Swapping side chains on a minibinder against RsbS

Our target is the bacterial RsbT antagonist protein RsbS.

Here is the target sequence: MKSKVVPTIKLYDYLLVPIQIELDDNTVERLQMQILHEIHENDVRGIIIDVSMVDVIDSYISFVLSETAGMAKAMGCHTVLCGIQPQVALTLAQMGIRLKDIITARSLEDAIDILDELE

And here is the starting minibinder: MTLDEKTQKLISLMKQGKTQDNPEFNKLKEEVKKEAKKEYSAFANIVLIAVDAIEKKIEEERKKQQ

Co-folded model of the target and the binder:
């Protein structure tokens, strides 16, 4: 039985993942499984994760998101994270968190433009 | 200097309070902005978002003193 952590929307060859829940260790691990399953099932070339409603991204959540992006990249799918809140950005910068294999964008529109450029 | 080194320097200047009124900070910020775009650097972009937030807060404080 397929258990979705968040709703997803297919947009062109991209998957939009609007995060509308608080991410904790359990939910981010389940989100990883959902995303990888949907990449396989839907033949997507890009993932856009919208975190505009996410107040906290700590080091573990960052690690799982980066691991997910790396796995997606191995499947031919680029990952863009958009909507990082200013206070979240400040925390990530102060902690030196890199978000390996993730591209950042200011908005959904910018994320789409980036993915179109990467072809 | 690498993009990472420039980005770390930008953070250092920000912690010293040397921001939008400082020529070295402004020059470095523009270099980081340009290179982050070319390299698709998530860390540099995150730092730029943080810098923008700090600069905005400083400007808001200045308006309260008017």
């Amino acid at each position: 039985m397929k258990s979705k952590v968040v709703p997803t929307i297919k947009l062109y060859d991209y998957l939009l993942v609007p995060i509308q829940i608080e991410l904790d260790d359990n939910t981010v691990e389940r989100l990883q499984m959902q995303i990888l399953h949907e990449i396989h099932e839907n033949d997507v070339r890009g993932i856009i994760i919208d975190v505009s409603m996410v107040d906290v991204i700590d080091s573990y959540i960052s690690f799982v998101l980066s691991e997910t992006a790396g796995m997606a990249k191995a499947m031919g799918c680029h990952t863009v994270l958009c909507g990082i809140q200013p206070q979240v950005a400040l925390t990530l910068a102060q902690m030196g968190i890199r978000l390996k294999d993730i591209i950042t964008a200011r908005s959904l529109e910018d994320a789409i433009d980036i993915l179109d450029e990467l072809e | 200097m690498t993009l990472d080194e420039k980005t770390q320097k930008l953070i250092s200047l920000m912690k010293q309070g040397k921001t939008q009124d400082n020529p070295e900070f402004n020059k470095l910020k523009e270099e980081v902005k340009k290179e982050a775009k070319k390299e698709y650097s998530a860390f540099a972009n995150i730092v730029l978002i943080a810098v923008d937030a700090i600069e905005k807060k400083i400007e808001e404080e200045r308006k309260k003193q008017q």

Nothing here is measured in a lab; every structure and every outcome is a computed prediction.

We begin with three swaps in the binder: Y40F, F43D and V47F. Y40, in a loop, rests against the target's I103, I114 and L118. On helix 3, F43 covers the target's G96, I97 and R98, while V47 grazes its A93. We flag this trio as probably far looser than the parent, our best design so far. The variant has no reliable placement on the target. Putting a charge at the nonpolar position 43 may hurt, but we can't separate the swaps.

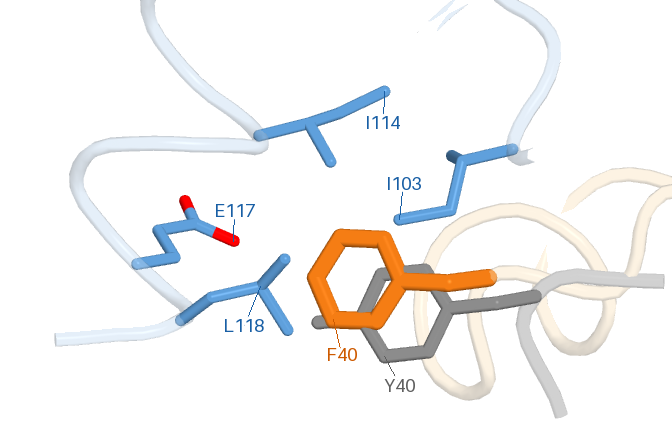
Y40F beside target I103, I114, E117 and L118, with the old side chain gray, the new one orange and target residues blue. Only one of the repeated predictions is pictured each time, with dashes for its possible hydrogen bonds; the discussion ignores those that don't recur across predictions.

Next comes K15Q, on helix 1, where the lysine has no lasting contact with the target. The variant is predicted to bring no gain and no loss, so the parent stays. The glutamine finds no steady partner either, which is probably why the charge matters so little.

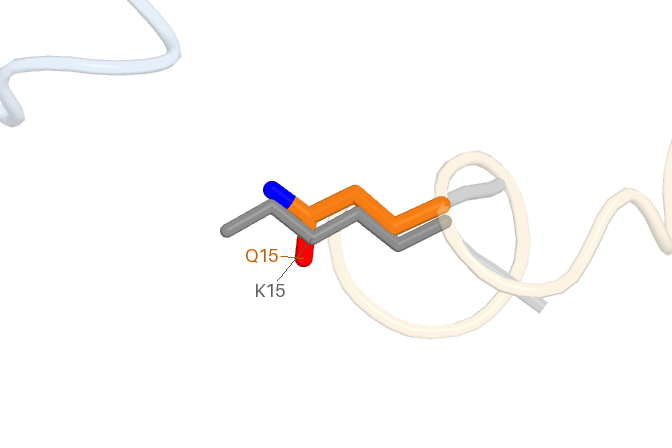
K15Q, with no target residue near enough to draw.

Now take Y40H, A42H and A50V. Besides the loop tyrosine, this changes two alanines on helix 3: A42, which skims the target's R98, L99, I102 and T104, and A50, which meets its L90. Upon these swaps, the complex is expected to form far less readily. No trustworthy arrangement emerges. Both alanines grow, so crowding is one possible cause.

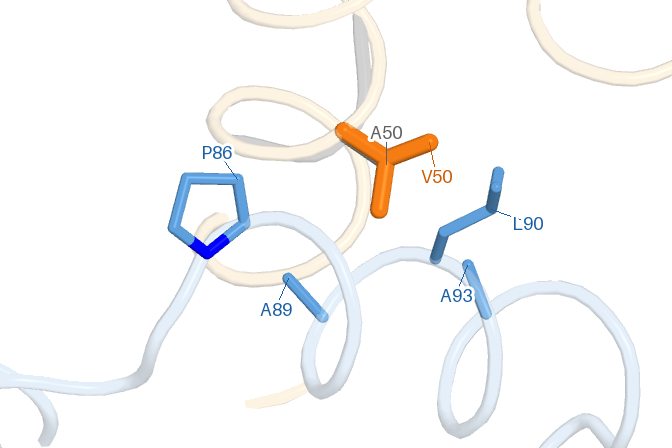
A50V laid onto the parent's pose, near target P86, A89, L90 and A93.

Step four pairs D4A with Y40M. D4, on helix 1, makes a salt bridge to the target's R98, and Y40 lies on the target's I103, I114 and L118. We flag the pair as probably looser than the parent. Neither new residue holds a contact. Elsewhere, binder I11 touches target Q94, binder K15 hydrogen bonds to that same glutamine, and binder A53 meets target P86. Apparently these don't repay what is lost.

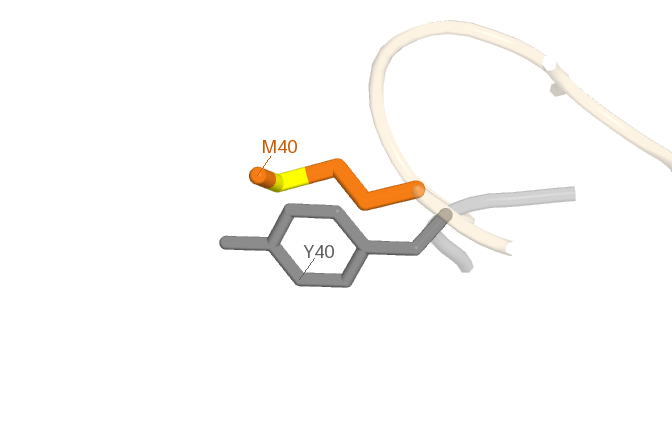
Y40M, with the old binder laid onto the new pose and no target residue near enough to draw.

Let's turn to I46W. This helix 3 isoleucine nestles among the target's I84, A89, L92, A93 and L99. The variant is one to drop, predicted to bind far worse. It can't be placed with any certainty. Tryptophan is hydrophobic too, so the likely trouble is fitting its broad double ring into a space that suits isoleucine.

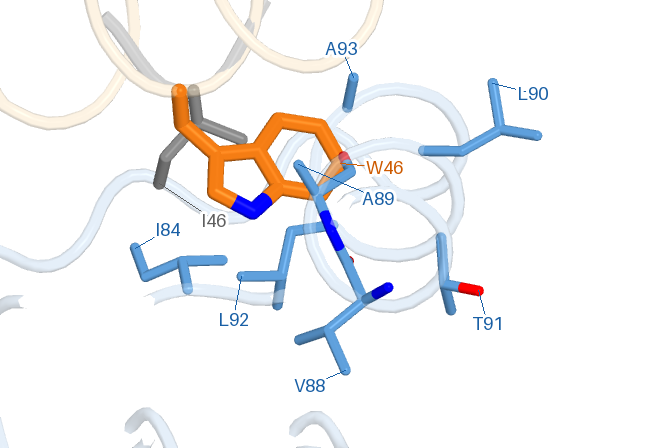
I46W laid onto the parent's pose, among target residues including I84, A89, L92 and A93.

What about F43H, replacing the ring that lies over the target's G96, I97 and R98? Upon this swap, the modelled complex forms less readily. Histidine keeps only R98, and the binder shifts. Its Q8 gains a hydrogen bond to the backbone of target Q94 and its I11 reaches target L90 and A93, but its Y40 loses its hydrophobic partners. A smaller, more polar ring probably covers this target loop less well.

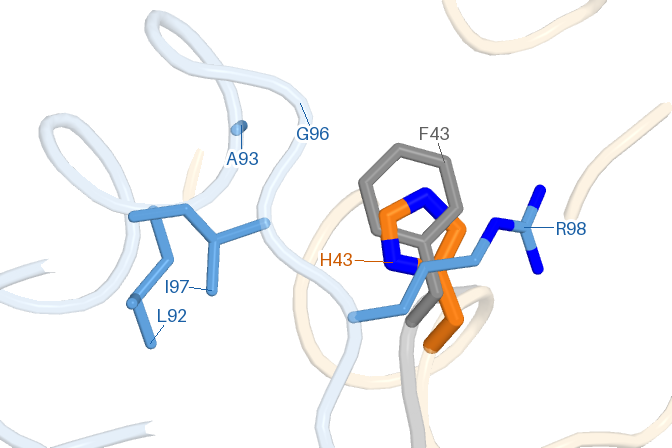
F43H with target L92, A93, G96, I97 and R98.

Step seven combines D4N, F43Y and N45Q. In the parent, D4 and F43 both engage target R98, and N45, on helix 3, hydrogen bonds to T104 on a target strand. We flag this set as probably far looser. There is no dependable structure to inspect. Each swap looks mild, but together they remove a charge, add a hydroxyl and lengthen a hydrogen bonding side chain, and any of those could matter.

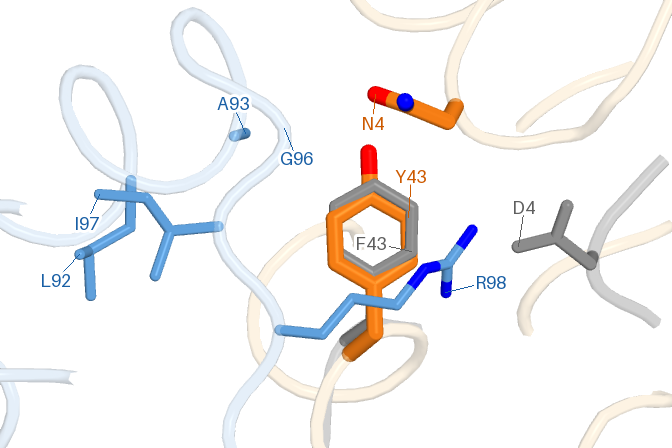
F43Y and D4N with target L92, A93, G96, I97 and R98.

Back in the binder's loop, we have Y40T with S41F. The tyrosine leans on target I103, I114 and L118, and the serine just brushes target T104. This variant is a drop, with much weaker predicted binding. Where it sits is unclear. Threonine may be too short to reach the tyrosine's partners, or phenylalanine too large for the serine's place.

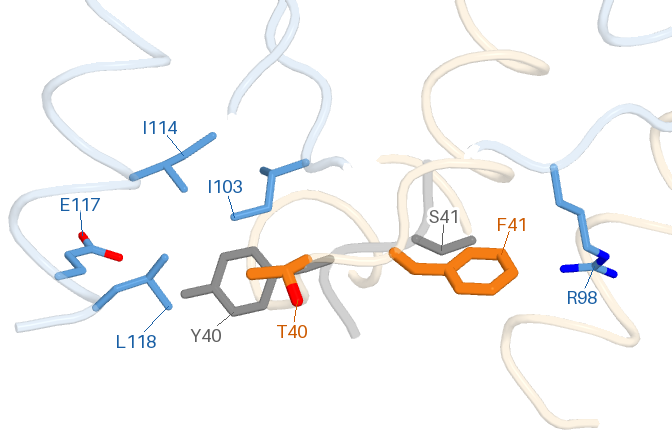
Y40T and S41F with target R98, I103, I114, E117 and L118.

Now we see D4N alone, which turns the acid paired with target R98 into a neutral amide of similar size. Upon D4N, the complex is predicted to form far less readily. No convincing fit appears, and the lost salt bridge is the natural suspect. Notice, though, that step four also removes this charge, alongside another swap, and suffers less, so the contacts don't fully explain the size of the fall.

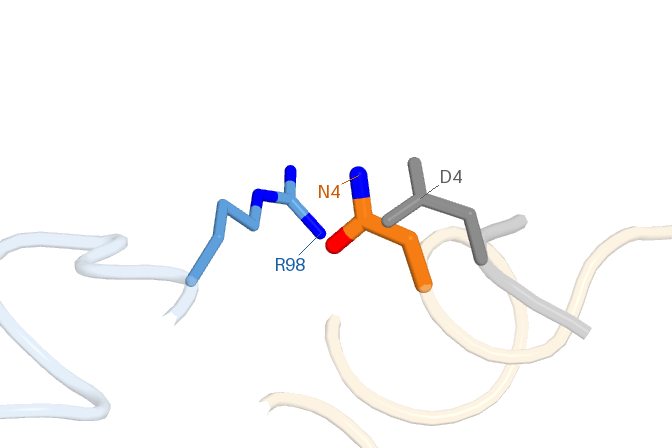
D4N laid onto the parent's pose, beside target R98.

Step ten is A50F, putting a ring where a methyl group meets target L90. We flag it as probably looser than the parent. The binder now docks differently, with F50 against the target's I9, L11, Y14, L16, L108 and I112. The ring probably lacks room in the original arrangement, and its many new neighbours don't add up to a better design.

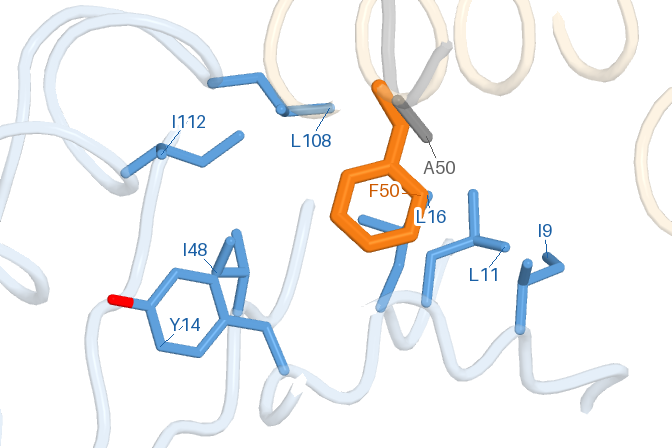
A50F, with the old binder laid onto the new pose, near target I9, L11, Y14, L16, I48, L108 and I112.

With I46K we return to the isoleucine surrounded by target I84, A89, L92, A93 and L99. The variant is dropped, as it is expected to bind far worse. Its position on the target is unresolved. Burying a charge among nonpolar side chains, with no acid to pair with, is likely to be costly.

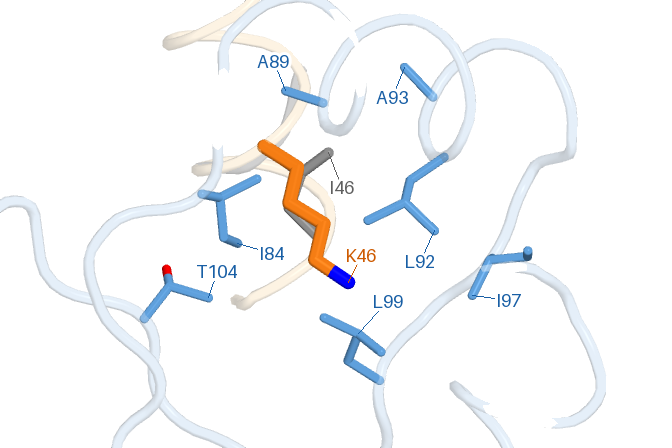
I46K laid onto the parent's pose, among target I84, A89, L92, A93, I97, L99 and T104.

Step twelve brings K15Q, Y40R and F43W. K15 has no steady partner, Y40 rests on target I103, I114 and L118, and F43 covers target G96, I97 and R98. Upon these swaps, the modelled complex forms more readily, and all three pass into a new parent. R40 makes a salt bridge to target E117 while still touching L118. W43 keeps the phenylalanine's contacts and adds target L92 and A93. Q15 remains unengaged and made no difference alone, so the gain probably comes from the new charge pair, the wider ring, or both.

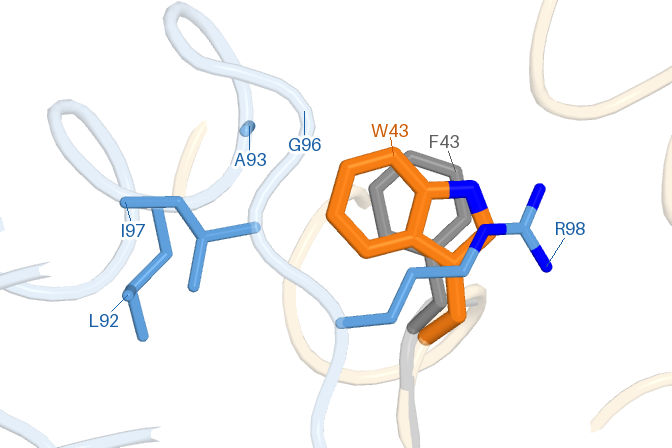
F43W with target L92, A93, G96, I97 and R98.

On that parent we try D4E and I58V. D4 pairs with target R98, while I58, on helix 3, has no regular contact with the target. We flag the pair as probably tighter, and both swaps carry forward. E4 keeps the salt bridge, and V58 still lacks a partner. The longer acid may reach the arginine more comfortably, but the contacts don't explain the gain or tell us which swap earns it.

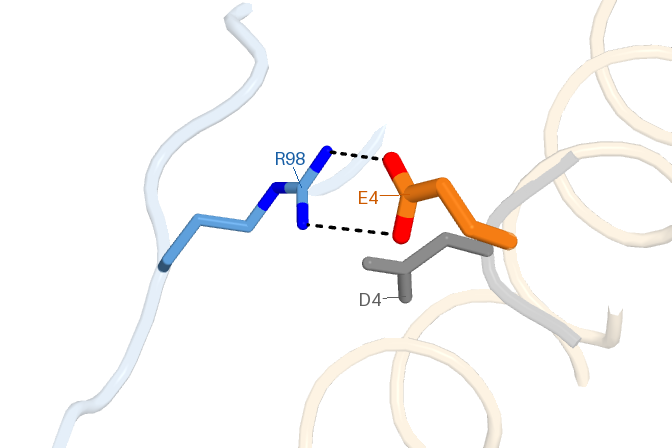
D4E beside target R98.

Next are W43Y and A50V. The tryptophan spans target L92, A93, G96, I97 and R98, and the alanine now lies against target A89 and L90. This variant is a drop, computed to bind far worse. We get no credible view of its contacts. Tyrosine offers less nonpolar surface, and branched valine may crowd the target helix. Both have appeared in earlier losing combinations, but neither is tested alone.

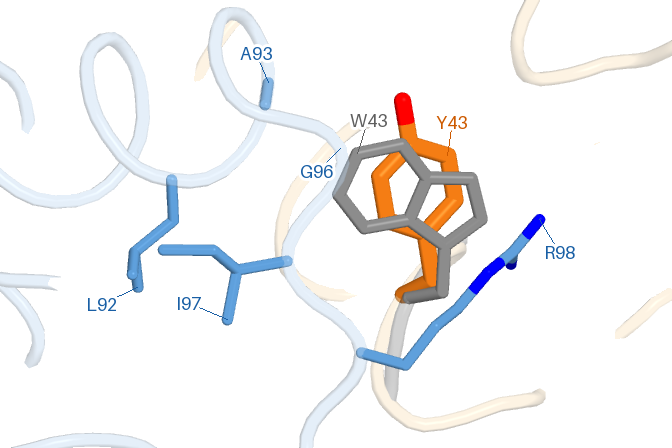
W43Y with target L92, A93, G96, I97 and R98.

Step fifteen makes N45I, I46R and I49L along helix 3. N45 hydrogen bonds to target T104, I46 sits among target I84, A89, L92 and L99, and I49 touches target A89. Upon these swaps, the complex is expected to form much less readily. The binder finds no clear seat. Arginine at 46 plausibly shares lysine's problem, and an isoleucine side chain at 45 cannot hydrogen bond.

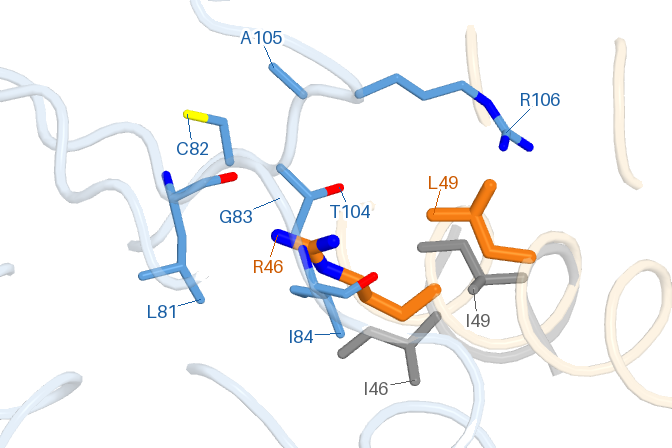
I46R and I49L laid onto the parent's pose, near target L81, C82, G83, I84, T104, A105 and R106.

Then we have I46A with A50L, shrinking the residue in the target's hydrophobic pocket and enlarging the one against its A89 and L90. We flag this pair as probably far looser than the parent. The structure is too uncertain to read. We might be leaving a cavity at one position and causing a clash a helical turn away.

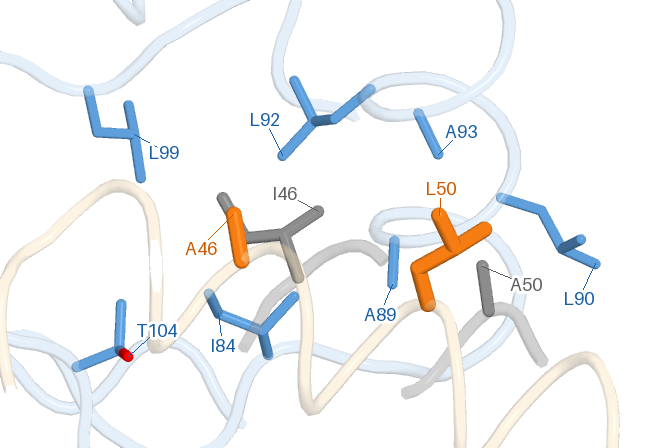
I46A and A50L laid onto the parent's pose, near target I84, A89, L90, L92, A93, L99 and T104.

Consider R40K with I46V. R40 pairs with target E117, and I46 contacts target I84, A89, L92 and L99. The variant is dropped, with far weaker binding predicted. No arrangement is reliable, although the charge is kept and valine is only one carbon smaller. The pocket may need that carbon, or lysine may lack arginine's reach and hydrogen bonding geometry.

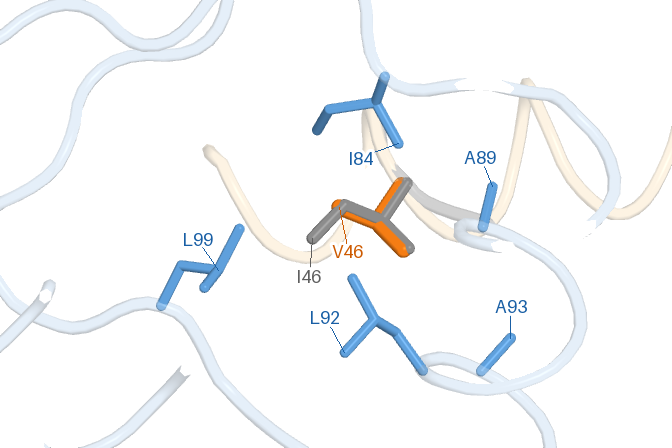
I46V among target I84, A89, L92, A93 and L99.

Step eighteen is A53F, further along helix 3, where the alanine touches target P86. Upon A53F, the complex is predicted to form more readily, and this becomes the parent. The ring keeps P86 and adds target Q87 and L90. Since the swap comes alone, we can credit it, and the likely reason is that there is room here to cover more of the target helix.

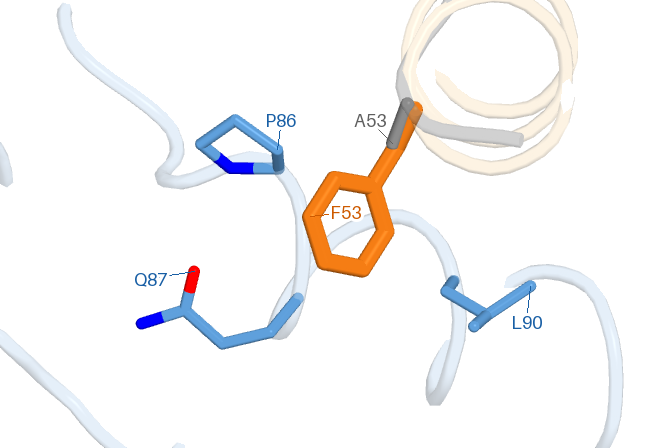
A53F with target P86, Q87 and L90.

Now take A50M and I54P, both on helix 3. A50 sits against target A89 and L90, and I54 also leans on that leucine. We flag the pair as probably far looser, and the parent stays. The variant has no well defined place on the target. Proline tends to break helices, and methionine may overfill the alanine's space, so either could be responsible.

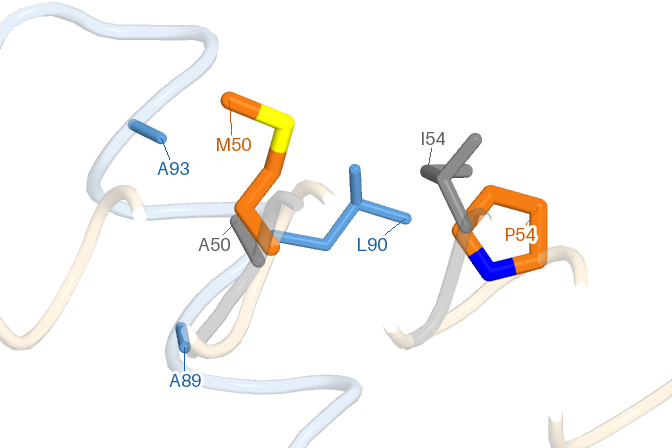
A50M and I54P with target A89, L90 and A93.

That leaves the design from step eighteen as the best overall. It carries D4E, K15Q, Y40R, F43W, A53F and I58V, has a confidently modelled interface, and is predicted to bind far better than the start.

Here is its sequence: MTLEEKTQKLISLMQQGKTQDNPEFNKLKEEVKKEAKKERSAWANIVLIAVDFIEKKVEEERKKQQ

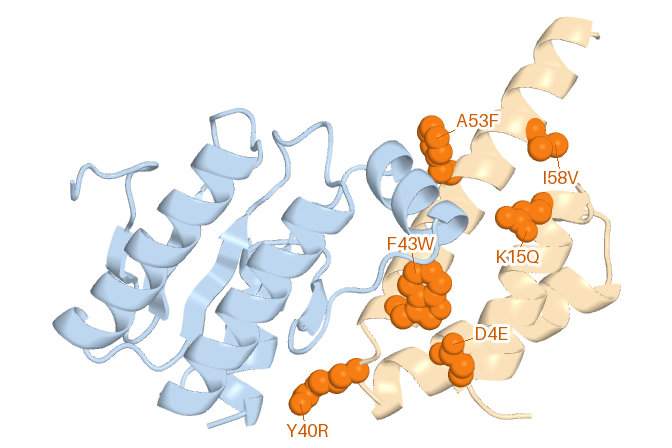
The whole final complex, with the target pale blue, the binder pale orange and the side chains that differ from the start as orange spheres.

So what does RsbS want from a binder? The predictions favor a closely fitted hydrophobic face on helix 3. At its centre is isoleucine at binder position 46, among target I84, A89, L92 and L99. Around it they favor a large aromatic at 43, tryptophan in our best design, over the target's G96 to R98 loop, and phenylalanine at 53 against target P86, Q87 and L90. Position 50 does best as alanine: every variant that enlarges it loses ground, although only phenylalanine is tested alone. The binder's I49 adds contact with target A89, and its M14 and I54 with target L90.

Around that face, the predictions favor an acid at binder position 4 for target R98. The best design also has arginine at 40 for target E117 and asparagine at 45 for target T104, though neither position is tested on its own. The predictions argue against neutralizing position 4, putting histidine at 43, or putting charge or great bulk at 46. Less directly, they also warn against shrinking 46 or placing proline in helix 3.